The target is a winged helix-turn-helix transcriptional regulator from Peribacillus faecalis.

Target sequence: MKDKDFADAASLFKALSDPTRVKIAYLLTIKEQCVCDVAEVAEVSTATASHHLRLLRDIGIASYRKRGKQAFYCIMDETIKQLLNLTIEEKVGEQR

Starting nanobody, numbered sequentially along the chain: QVQLVESGGGLVQPGGSLRLSCAASGFTGYNYILGWFRQDPGKEREFVAALENRDGSTAYADSVKGRFTISRDNAKNTLYLQMNNPKPEDTAVYYCARGGGGVDPTDPDYVDYWGQGTQVTVSS

Computed backbone of the complex, before any changes:
Amino acid sequence: MKDKDFADAASLFKALSDPTRVKIAYLLTIKEQCVCDVAEVAEVSTATASHHLRLLRDIGIASYRKRGKQAFYCIMDETIKQLLNLTIEEKVGEQR
Amino acid sequence: QVQLVESGGGLVQPGGSLRLSCAASGFTGYNYILGWFRQDPGKEREFVAALENRDGSTAYADSVKGRFTISRDNAKNTLYLQMNNPKPEDTAVYYCARGGGGVDPTDPDYVDYWGQGTQVTVSS
């Protein structure tokens, strides 16, 4: 194993160490979304959503896609999807 | 935070070679695709080559296969395009580009950061 592999893993966990950012990342595993939709569902300001989305994109967790004049974000990486589903999806399904 | 700065462009003769460099900052992270696009005035940006960070896989446009090589120096955080046997139709502004991991590298709509571009002119 290389030291880079551990650094990459650490950056992934650091990025997912904020509750709001984890929620946004989970939303991006379900479907691609624009900043406004993310802000609405995550119940944060557009500025806050934009900040978290840019951070997820910059560190290589979320992918950016332009559609016409709008920017959309998604998570295409299967390892990240599996990580989030393992830790989050089971709890979401127990909303009581 | 991600910044891309191209260099190495200029005039080259057919049959010669030229190496483009893209100095990148903020390339720390889990996964992403690095690439080169090019553009003639009045046309859309055309895919040239791409390299995926985690597995090192590469893709090339058919027009450059066998002549151009994309590579990366992780220690210098620098992306390269080695242009061997350039042709007049390779004359263009070349852009360094970054997109998310797992995207279609040939589609410029997936590019989230562009460099400023560097001109390559193939004489004759």
């Amino acid at each position: 194993m290389k030291d880079k592999d551990f650094a990459d893993a650490a950056s992934l966990f650091k990025a997912l160490s904020d509750p709001t950012r984890v929620k946004i990342a989970y939303l991006l595993t379900i479907k691609e979304q624009c900043v406004c939709d993310v802000a609405e569902v995550a119940e944060v300001s557009t500025a806050t959503a934009s900040h978290h989305l840019r951070l997820l994109r910059d560190i290589g967790i979320a992918s950016y896609r332009k559609r016409g004049k709008q920017a959309f974000y998604c998570i295409m990486d299967e390892t990240i999807k599996q990580l989030l589903n393992l830790t989050i999806e089971e709890k979401v399904g127990e909303q009581r | 935070q991600v910044q891309l700065v191209e260099s190495g462009g200029g005039l080259v003769q057919p049959g010669g070679s030229l190496r483009l460099s893209c100095a990148a900052s903020g390339f720390t992270g889990y996964n992403y695709i690095l690439g080169w696009f090019r553009q003639d005035p009045g046309k859309e940006r055309e895919f040239v080559a791409a390299l995926e960070n985690r597995d090192g896989s590469t893709a090339y446009a058919d027009s450059v296969k066998g002549r151009f090589t994309i590579s990366r120096d992780n220690a210098k955080n620098t992306l390269y395009l080695q242009m061997n046997n350039p042709k007049p139709e390779d004359t263009a502004v070349y852009y360094c580009a970054r997109g998310g991991g797992g995207v279609d590298p040939t589609d410029p709509d997936y590019v989230d950061y562009w460099g400023q571009g560097t001109q390559v002119t193939v004489s004759s």

All structures and outcomes here are computer predictions of binding, and none has been measured.

Round 1 makes two mutations in the nanobody, G26D in CDR1 and G102E in CDR3, and the pair is predicted to be very harmful. The complex no longer has a reliable predicted arrangement. G26 had no lasting contact, while G102 only brushed the target's M76. The new glutamate may be unwelcome near the target's acidic D77 and E78, or either loop may miss the flexibility of glycine. The starting design remains the template, the best design so far, on which each round builds.

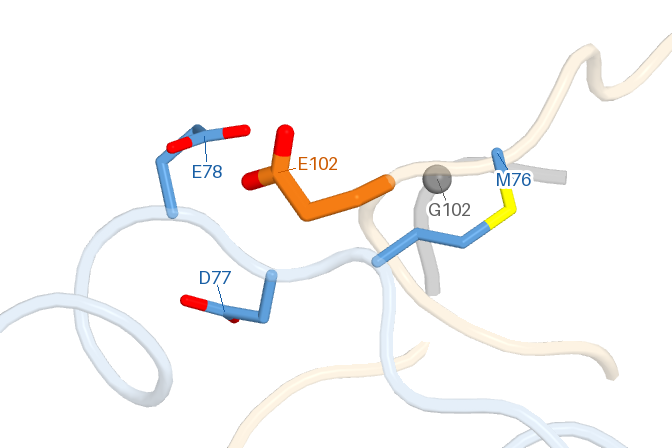
G102E near the target's M76, D77 and E78, with the old side chain in gray, the new one in orange and target residues in blue. The close-ups each come from a single predicted structure, whose polar contacts are dashed; the text counts only contacts that most of the models share.

Round 2 combines Y30L, D112M and Y113K, and is also predicted to be very harmful, with no dependable binding mode. All three positions were at the interface. Y30 rested against the target's L12 and I80 and shared a backbone hydrogen bond with I59. D112 lay against the target's R57 and Y64, and Y113 hydrogen-bonded to R57 and D58. Removing an acid and adding a lysine beside that arginine could be costly, as could shrinking Y30.

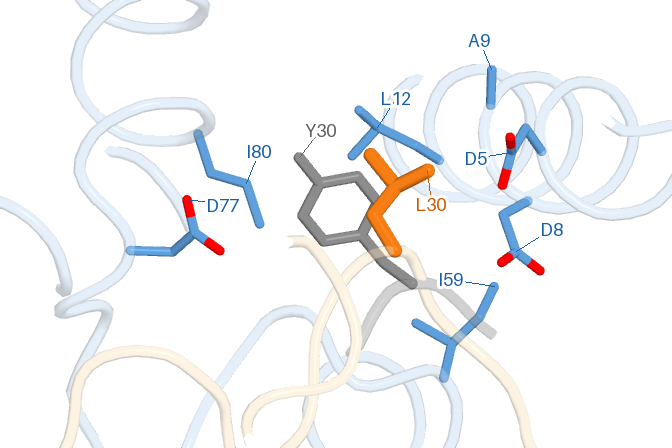
Y30L among the target's D8, L12, I59 and I80.

In round 3, G29V, Y30S and G101H together are predicted to do great harm. The nanobody cannot be placed with confidence. Serine is too short to cover the target's hydrophobic L12 and I80 as Y30 did. The glycines also sat close to the target, G29 grazing D8, S11 and I59, and G101 bonding through its backbone to S63, so there may be little room for side chains.

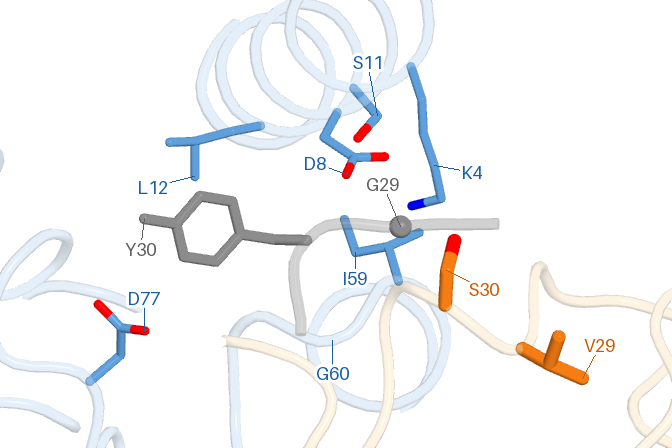
Y30S and G29V, overlaid on the template's pose, near the target's D8, S11, L12 and I59.

Round 4 changes CDR3 with G100F and D109P. The predicted effect is very harmful, and the binding mode becomes uncertain. G100 lightly touched the target's S63, where a phenyl ring may not fit. D109 lay against the target's K66, and their backbones shared a hydrogen bond. Proline lacks an amide hydrogen and restricts the chain, so it could disturb that pairing.

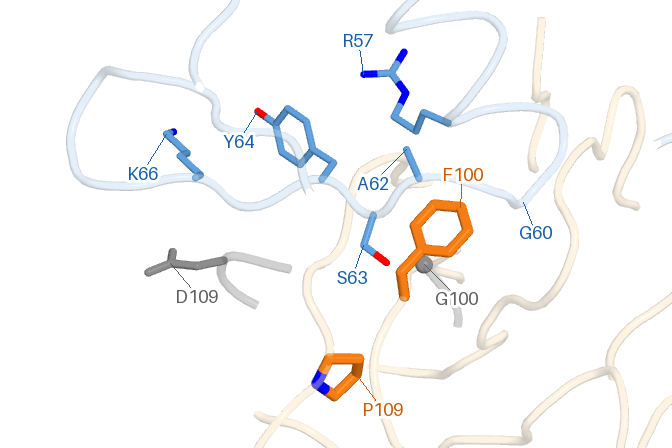
G100F and D109P, overlaid on the template's pose, beside the target's S63, Y64 and K66.

Round 5 pairs G99L with Y113S, also in CDR3. This is predicted to be helpful, and the variant becomes the template. The contacts do not explain the gain: position 99 makes no lasting contact before or after, and serine gives up the packing and hydrogen bonds that Y113 made with the target's R57 and D58. Perhaps leucine steadies the glycine-rich loop. Whichever mutation is responsible, this design can do without the tyrosine.

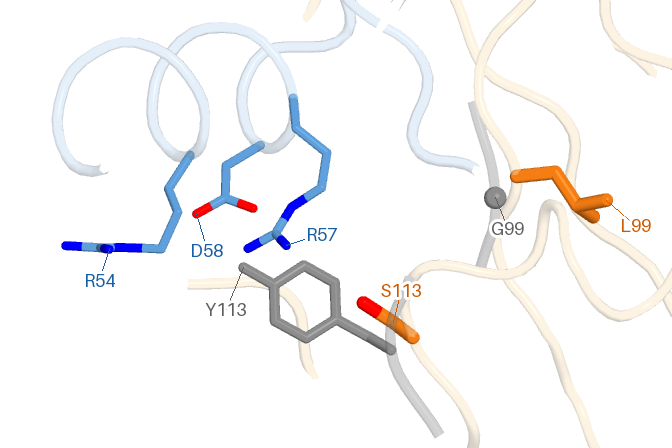
Y113S and G99L, with the target's R54, R57 and D58.

For round 6, the mutations T28N, Y32H and D109Y are predicted to be harmful. N28 comes into faint contact with the target's D58 and I59, position 32 stays out of contact, and Y109 keeps the backbone bond to K66. The losses are elsewhere, in the hydrogen bonds from the nanobody's N31, G101 and Y110 to the target's G60, S63 and R65, respectively. That suggests a shift in how the loops sit.

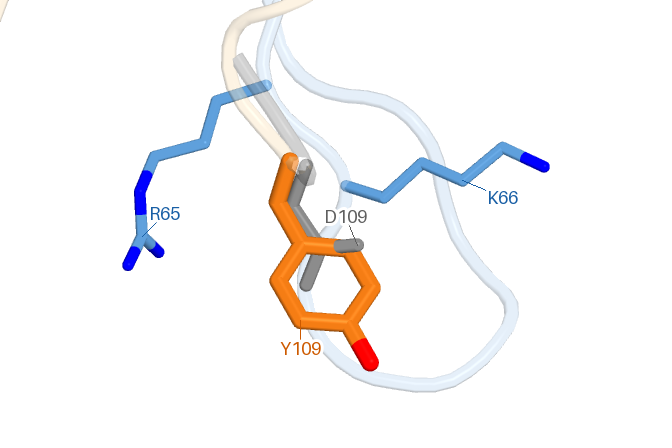
D109Y beside the target's R65 and K66.

Round 7 brings E52P and D55S to CDR2, a combination predicted to be helpful. E52 sat near the target's D77, putting two negative charges close together. Neither new residue makes a lasting contact, so relief of that repulsion is a plausible explanation, though the share of each mutation is unknown. Both join the template.

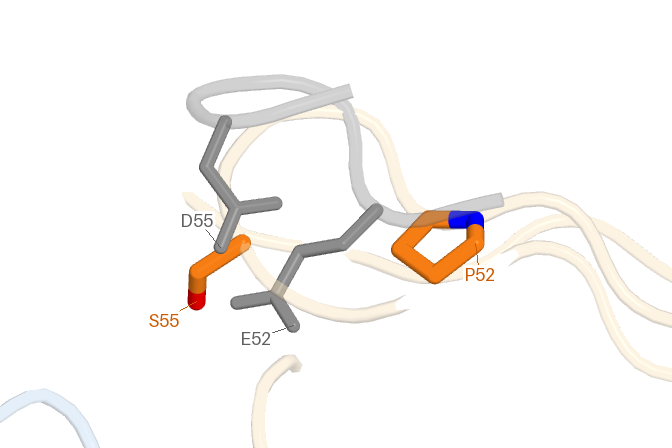
E52P and D55S, with no target residue near enough to be drawn.

Round 8 tests R98N with Y110W, and the prediction is that they are very harmful. No trustworthy arrangement of the complex emerges. R98 hydrogen-bonded to the backbone of the target's R57 and D58, near the end of a helix, where exposed carbonyls suit a long, positive donor. Asparagine is probably too short to reach them. Y110 lay against the target's R65, and this pair cannot show what tryptophan does there by itself.

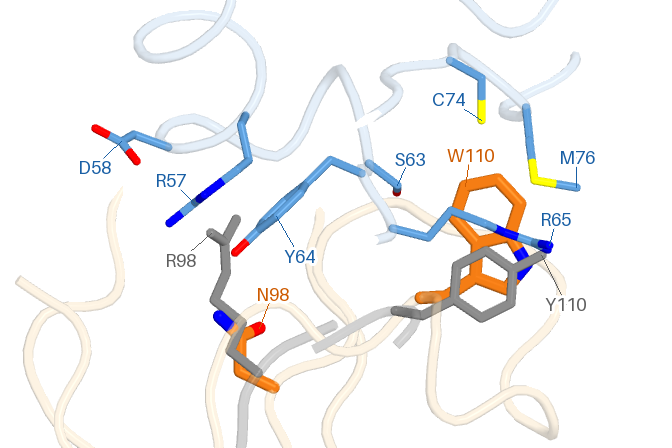
Y110W and R98N, with the target's R57, D58, S63, Y64 and R65.

F27Y and R98D, in round 9, are likewise predicted to be very harmful and leave the binding mode unresolved. F27 had no lasting contact with the target. Aspartate at 98 cannot donate the hydrogen bonds that arginine did, and it brings a negative charge toward the target's D58. Both replacements of R98 come with a second mutation, but together they suggest that the arginine matters.

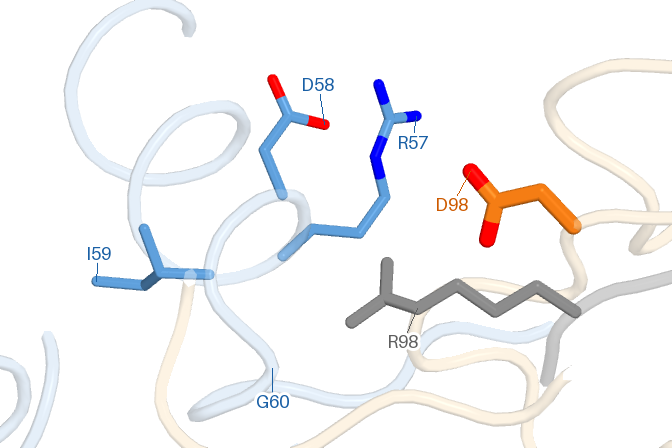
R98D near the target's R57, D58, I59 and G60.

Round 10 makes N31T and Y110H, with a very harmful predicted result. T31 keeps the asparagine's packing and hydrogen bond with the target's D77, but loses the backbone bond to G60. H110 still lies against the target's R65 and adds hydrogen bonds to it and to the backbone of Y64, while the nanobody's V103 gains contact with M76. The lost backbone bond or the smaller ring may be to blame, but the contacts do not readily account for so large a drop.

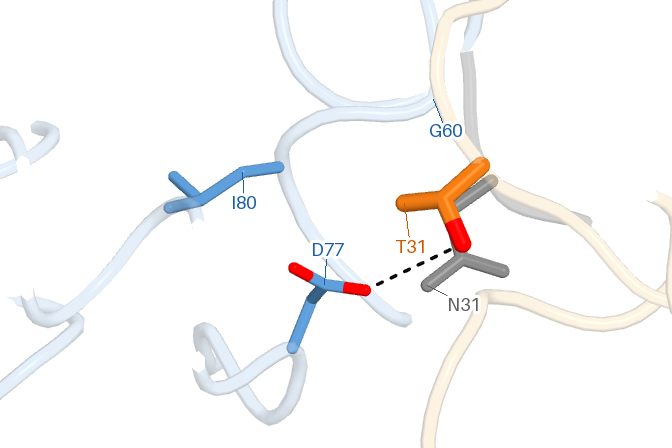
N31T beside the target's G60, D77 and I80.

Round 11 introduces S57K, G102N and Y110W. Together they are predicted to be helpful, and all three enter the template. Where Y110 lay against the target's R65 alone, the larger tryptophan spreads over S63, Y64, R65 and C74 on the target's strands. N102 settles against M76, which glycine only brushed, and the nanobody's K57 makes no lasting contact. The broader packing seems to outweigh the loss of the bond from G101 to the target's S63. It also makes R98N the likelier source of harm in round 8.

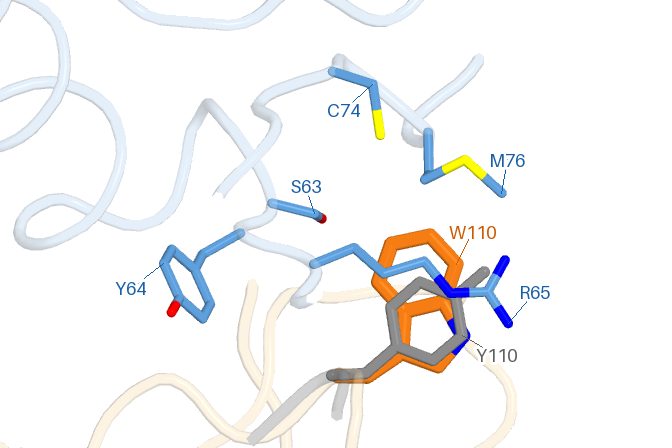
Y110W against the target's S63, Y64, R65, C74 and M76.

In round 12, G29L and D109T are predicted to be very harmful, and the nanobody loses its well-defined placement. G29 just touched the target's D8 and I59, so leucine may crowd that spot. Threonine branches close to the main chain and might disturb the backbone bond between position 109 and the target's K66.

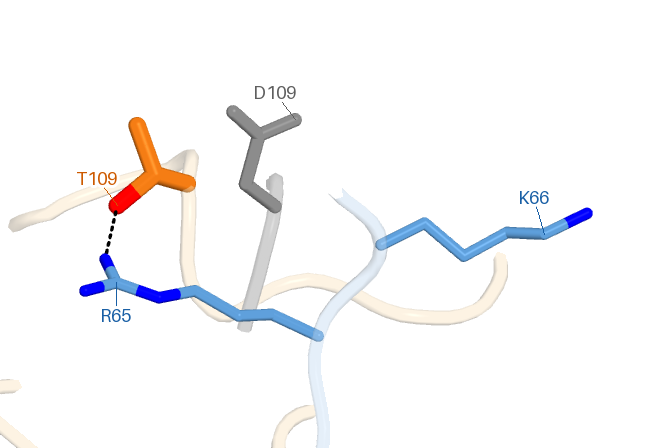
D109T next to the target's R65 and K66.

Round 13 combines N102H with a return to tyrosine, W110Y. Very harmful is again the prediction. H102 keeps contact with the target's M76 and adds packing and a hydrogen bond with D77. Y110 hydrogen-bonds to the target's R65, and G101 regains its bond to S63. However, the ring at 110 no longer covers S63, Y64 or C74, and the new polar contacts apparently do not make up for that.

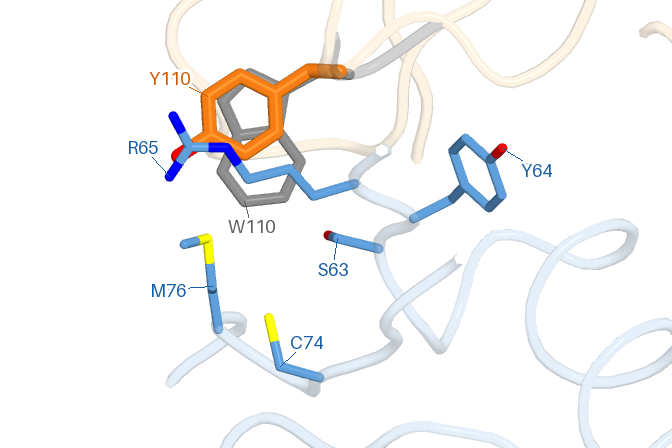
W110Y with the target's S63, Y64, R65 and C74.

The round 14 mutations, G29N, D109E and D112P, are predicted to be very harmful as a set. E109 keeps the backbone bond to the target's K66 and forms a salt bridge with R65. P112 trades packing against the target's R57 and Y64 for a backbone bond to R57, and N29 only skims the surface. The nanobody's V111 gains backbone bonds to R57 and Y64, and W110 reaches M76. Meanwhile, N31 loses its bond to the target's G60, and N102 leaves M76. The loops seem to rearrange, and the added bonds do not rescue the design.

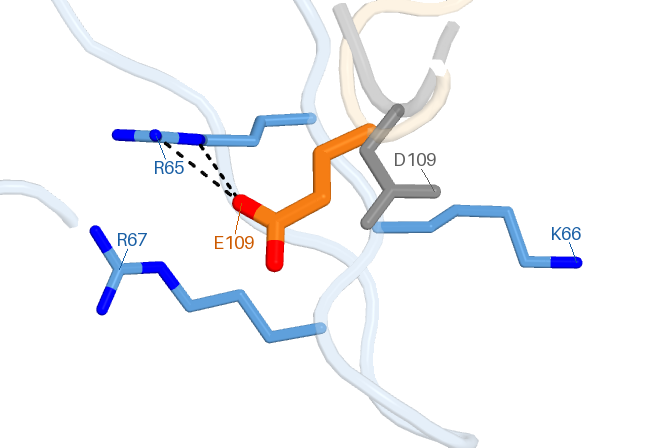
D109E near the target's R65, K66 and R67.

Round 15 pairs P52D with W110Y and is predicted to do great harm. D52 makes no lasting contact, although it returns an acid to the position that was near the target's D77. Y110 again touches only the target's R65, and G101 recovers its bond to S63. The contacts of N31 with the target's G60 and of N102 with M76 both disappear. The smaller ring and the added charge could each contribute.

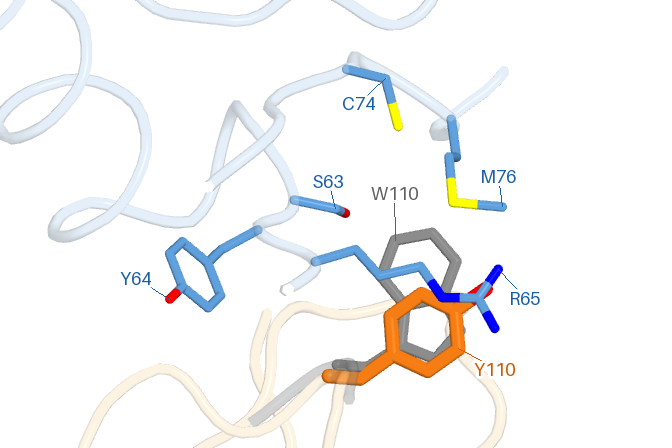
W110Y beside the target's S63, Y64, R65, C74 and M76.

With G29D, G101E and W110Y, round 16 is predicted to be very harmful, and no convincing complex forms in the model. Besides giving up the tryptophan, it puts acids in place of glycines that sat close to the target: G29 by D8 and I59, and G101 by S63 and M76. Crowding is possible at both, and D29 may also be repelled by D8.

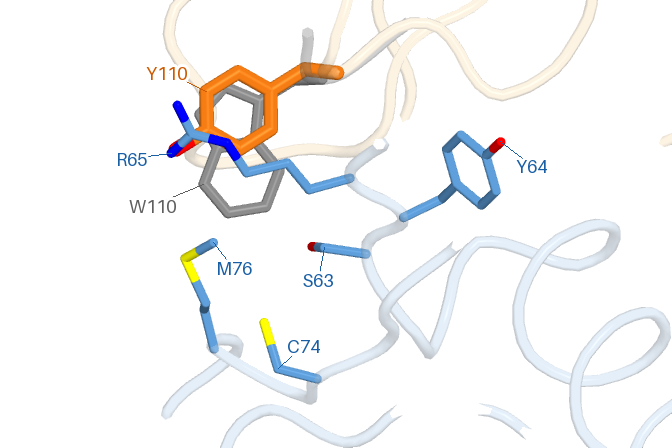
W110Y and the surrounding target residues, including S63, Y64, R65 and C74.

Round 17 tries D109H and W110F, another pair predicted to be very harmful. H109 preserves the backbone bond to the target's K66, and G101 bonds to S63 again. Like tyrosine, phenylalanine rests against the target's R65 alone, which suggests that a single aromatic ring is too small for this patch. Losing an acid beside the target's R65 and K66 may add to the cost.

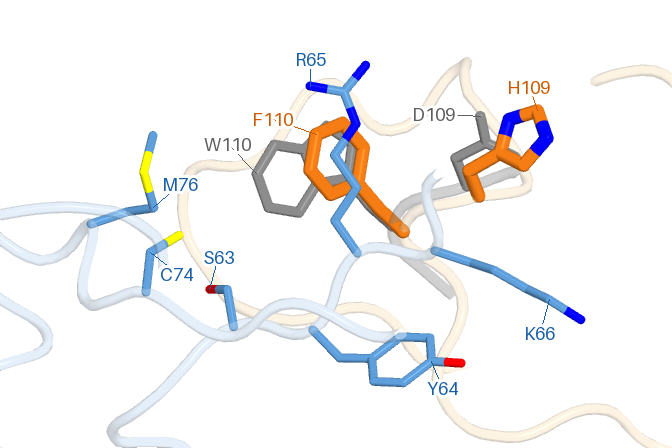
W110F and D109H, with the target's S63, Y64, R65, K66 and C74.

In round 18, the predicted effect of G100P and G101N is very harmful, with no reliable placement of the nanobody. Both glycines lightly touched the target's S63, and G101 also brushed M76. Their value probably lies in letting CDR3 bend close to the surface, using backbone angles or tight spaces that other residues tolerate poorly.

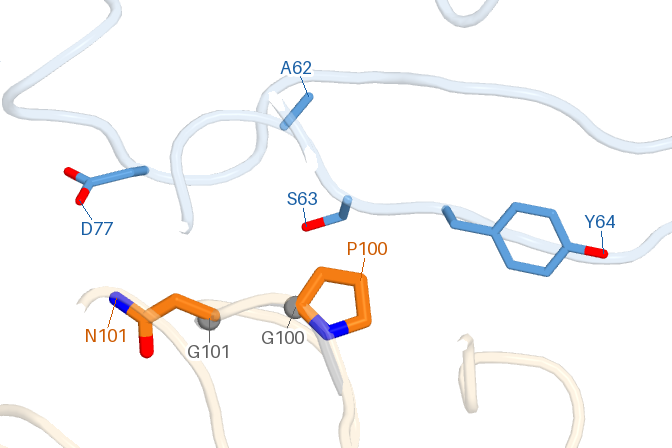
G101N and G100P, overlaid on the template's pose, near the target's A62, S63, Y64 and D77.

Round 19 makes Y30N, D107E and V111T, which are predicted to be very harmful and leave the binding mode in doubt. Y30 lay across the target's D8, L12 and I80, a surface that a small polar residue is unlikely to cover. D107 formed a salt bridge with the target's R65, which a longer acid might misalign, and V111 only grazed Y64. Losing the tyrosine is a likely cause, though it is never tested alone.

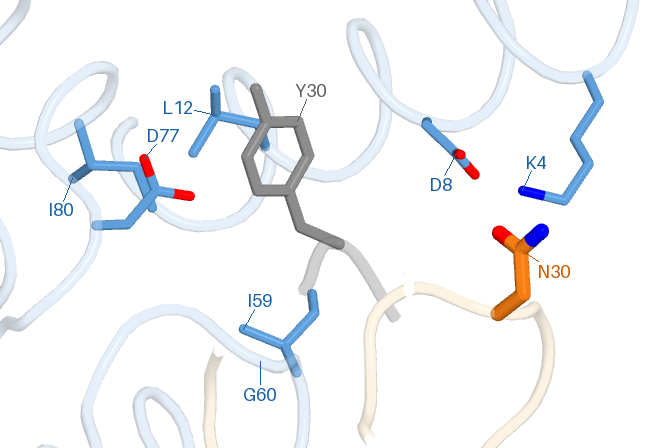
Y30N, overlaid on the template's pose, among the target's D8, L12, I59 and I80.

The best design is the template from round 11, carrying E52P, D55S, S57K, G99L, G102N, Y110W and Y113S. It is predicted to bind far better than the starting nanobody, with a confidently modelled interface.

Final sequence: QVQLVESGGGLVQPGGSLRLSCAASGFTGYNYILGWFRQDPGKEREFVAALPNRSGKTAYADSVKGRFTISRDNAKNTLYLQMNNPKPEDTAVYYCARLGGNVDPTDPDWVDSWGQGTQVTVSS

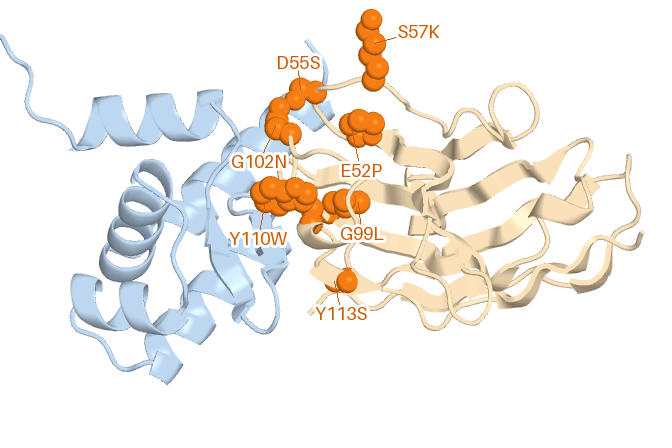
The whole final complex, with the target in pale blue, the nanobody in pale orange and side chains that differ from the start as orange spheres.

For this target, the predictions favor two large aromatic side chains on the nanobody: tyrosine at 30, over the target's D8, L12 and I80, and tryptophan at 110, across S63, Y64, R65 and C74. Beside them, N102 rests against the target's M76, and D112 against R57 and Y64. Backbone hydrogen bonds join the nanobody's Y30, N31 and D109 to the target's I59, G60 and K66, respectively, and N31 also bonds to D77.

The favored charges complement their surroundings. Arginine at 98 reaches the backbone of the target's R57 and D58, the nanobody's R54 forms a salt bridge with the target's D8, and D107 forms one with the target's R65.

The predictions argue against smaller residues at 30, 98 or 110, an acid at 52 near the target's D77, and replacing the glycines at 29, 100 and 101. Because mutations were always made in groups, these preferences are inferences. Across the rounds, broad packing and undisturbed loops appear to count for more than extra hydrogen bonds.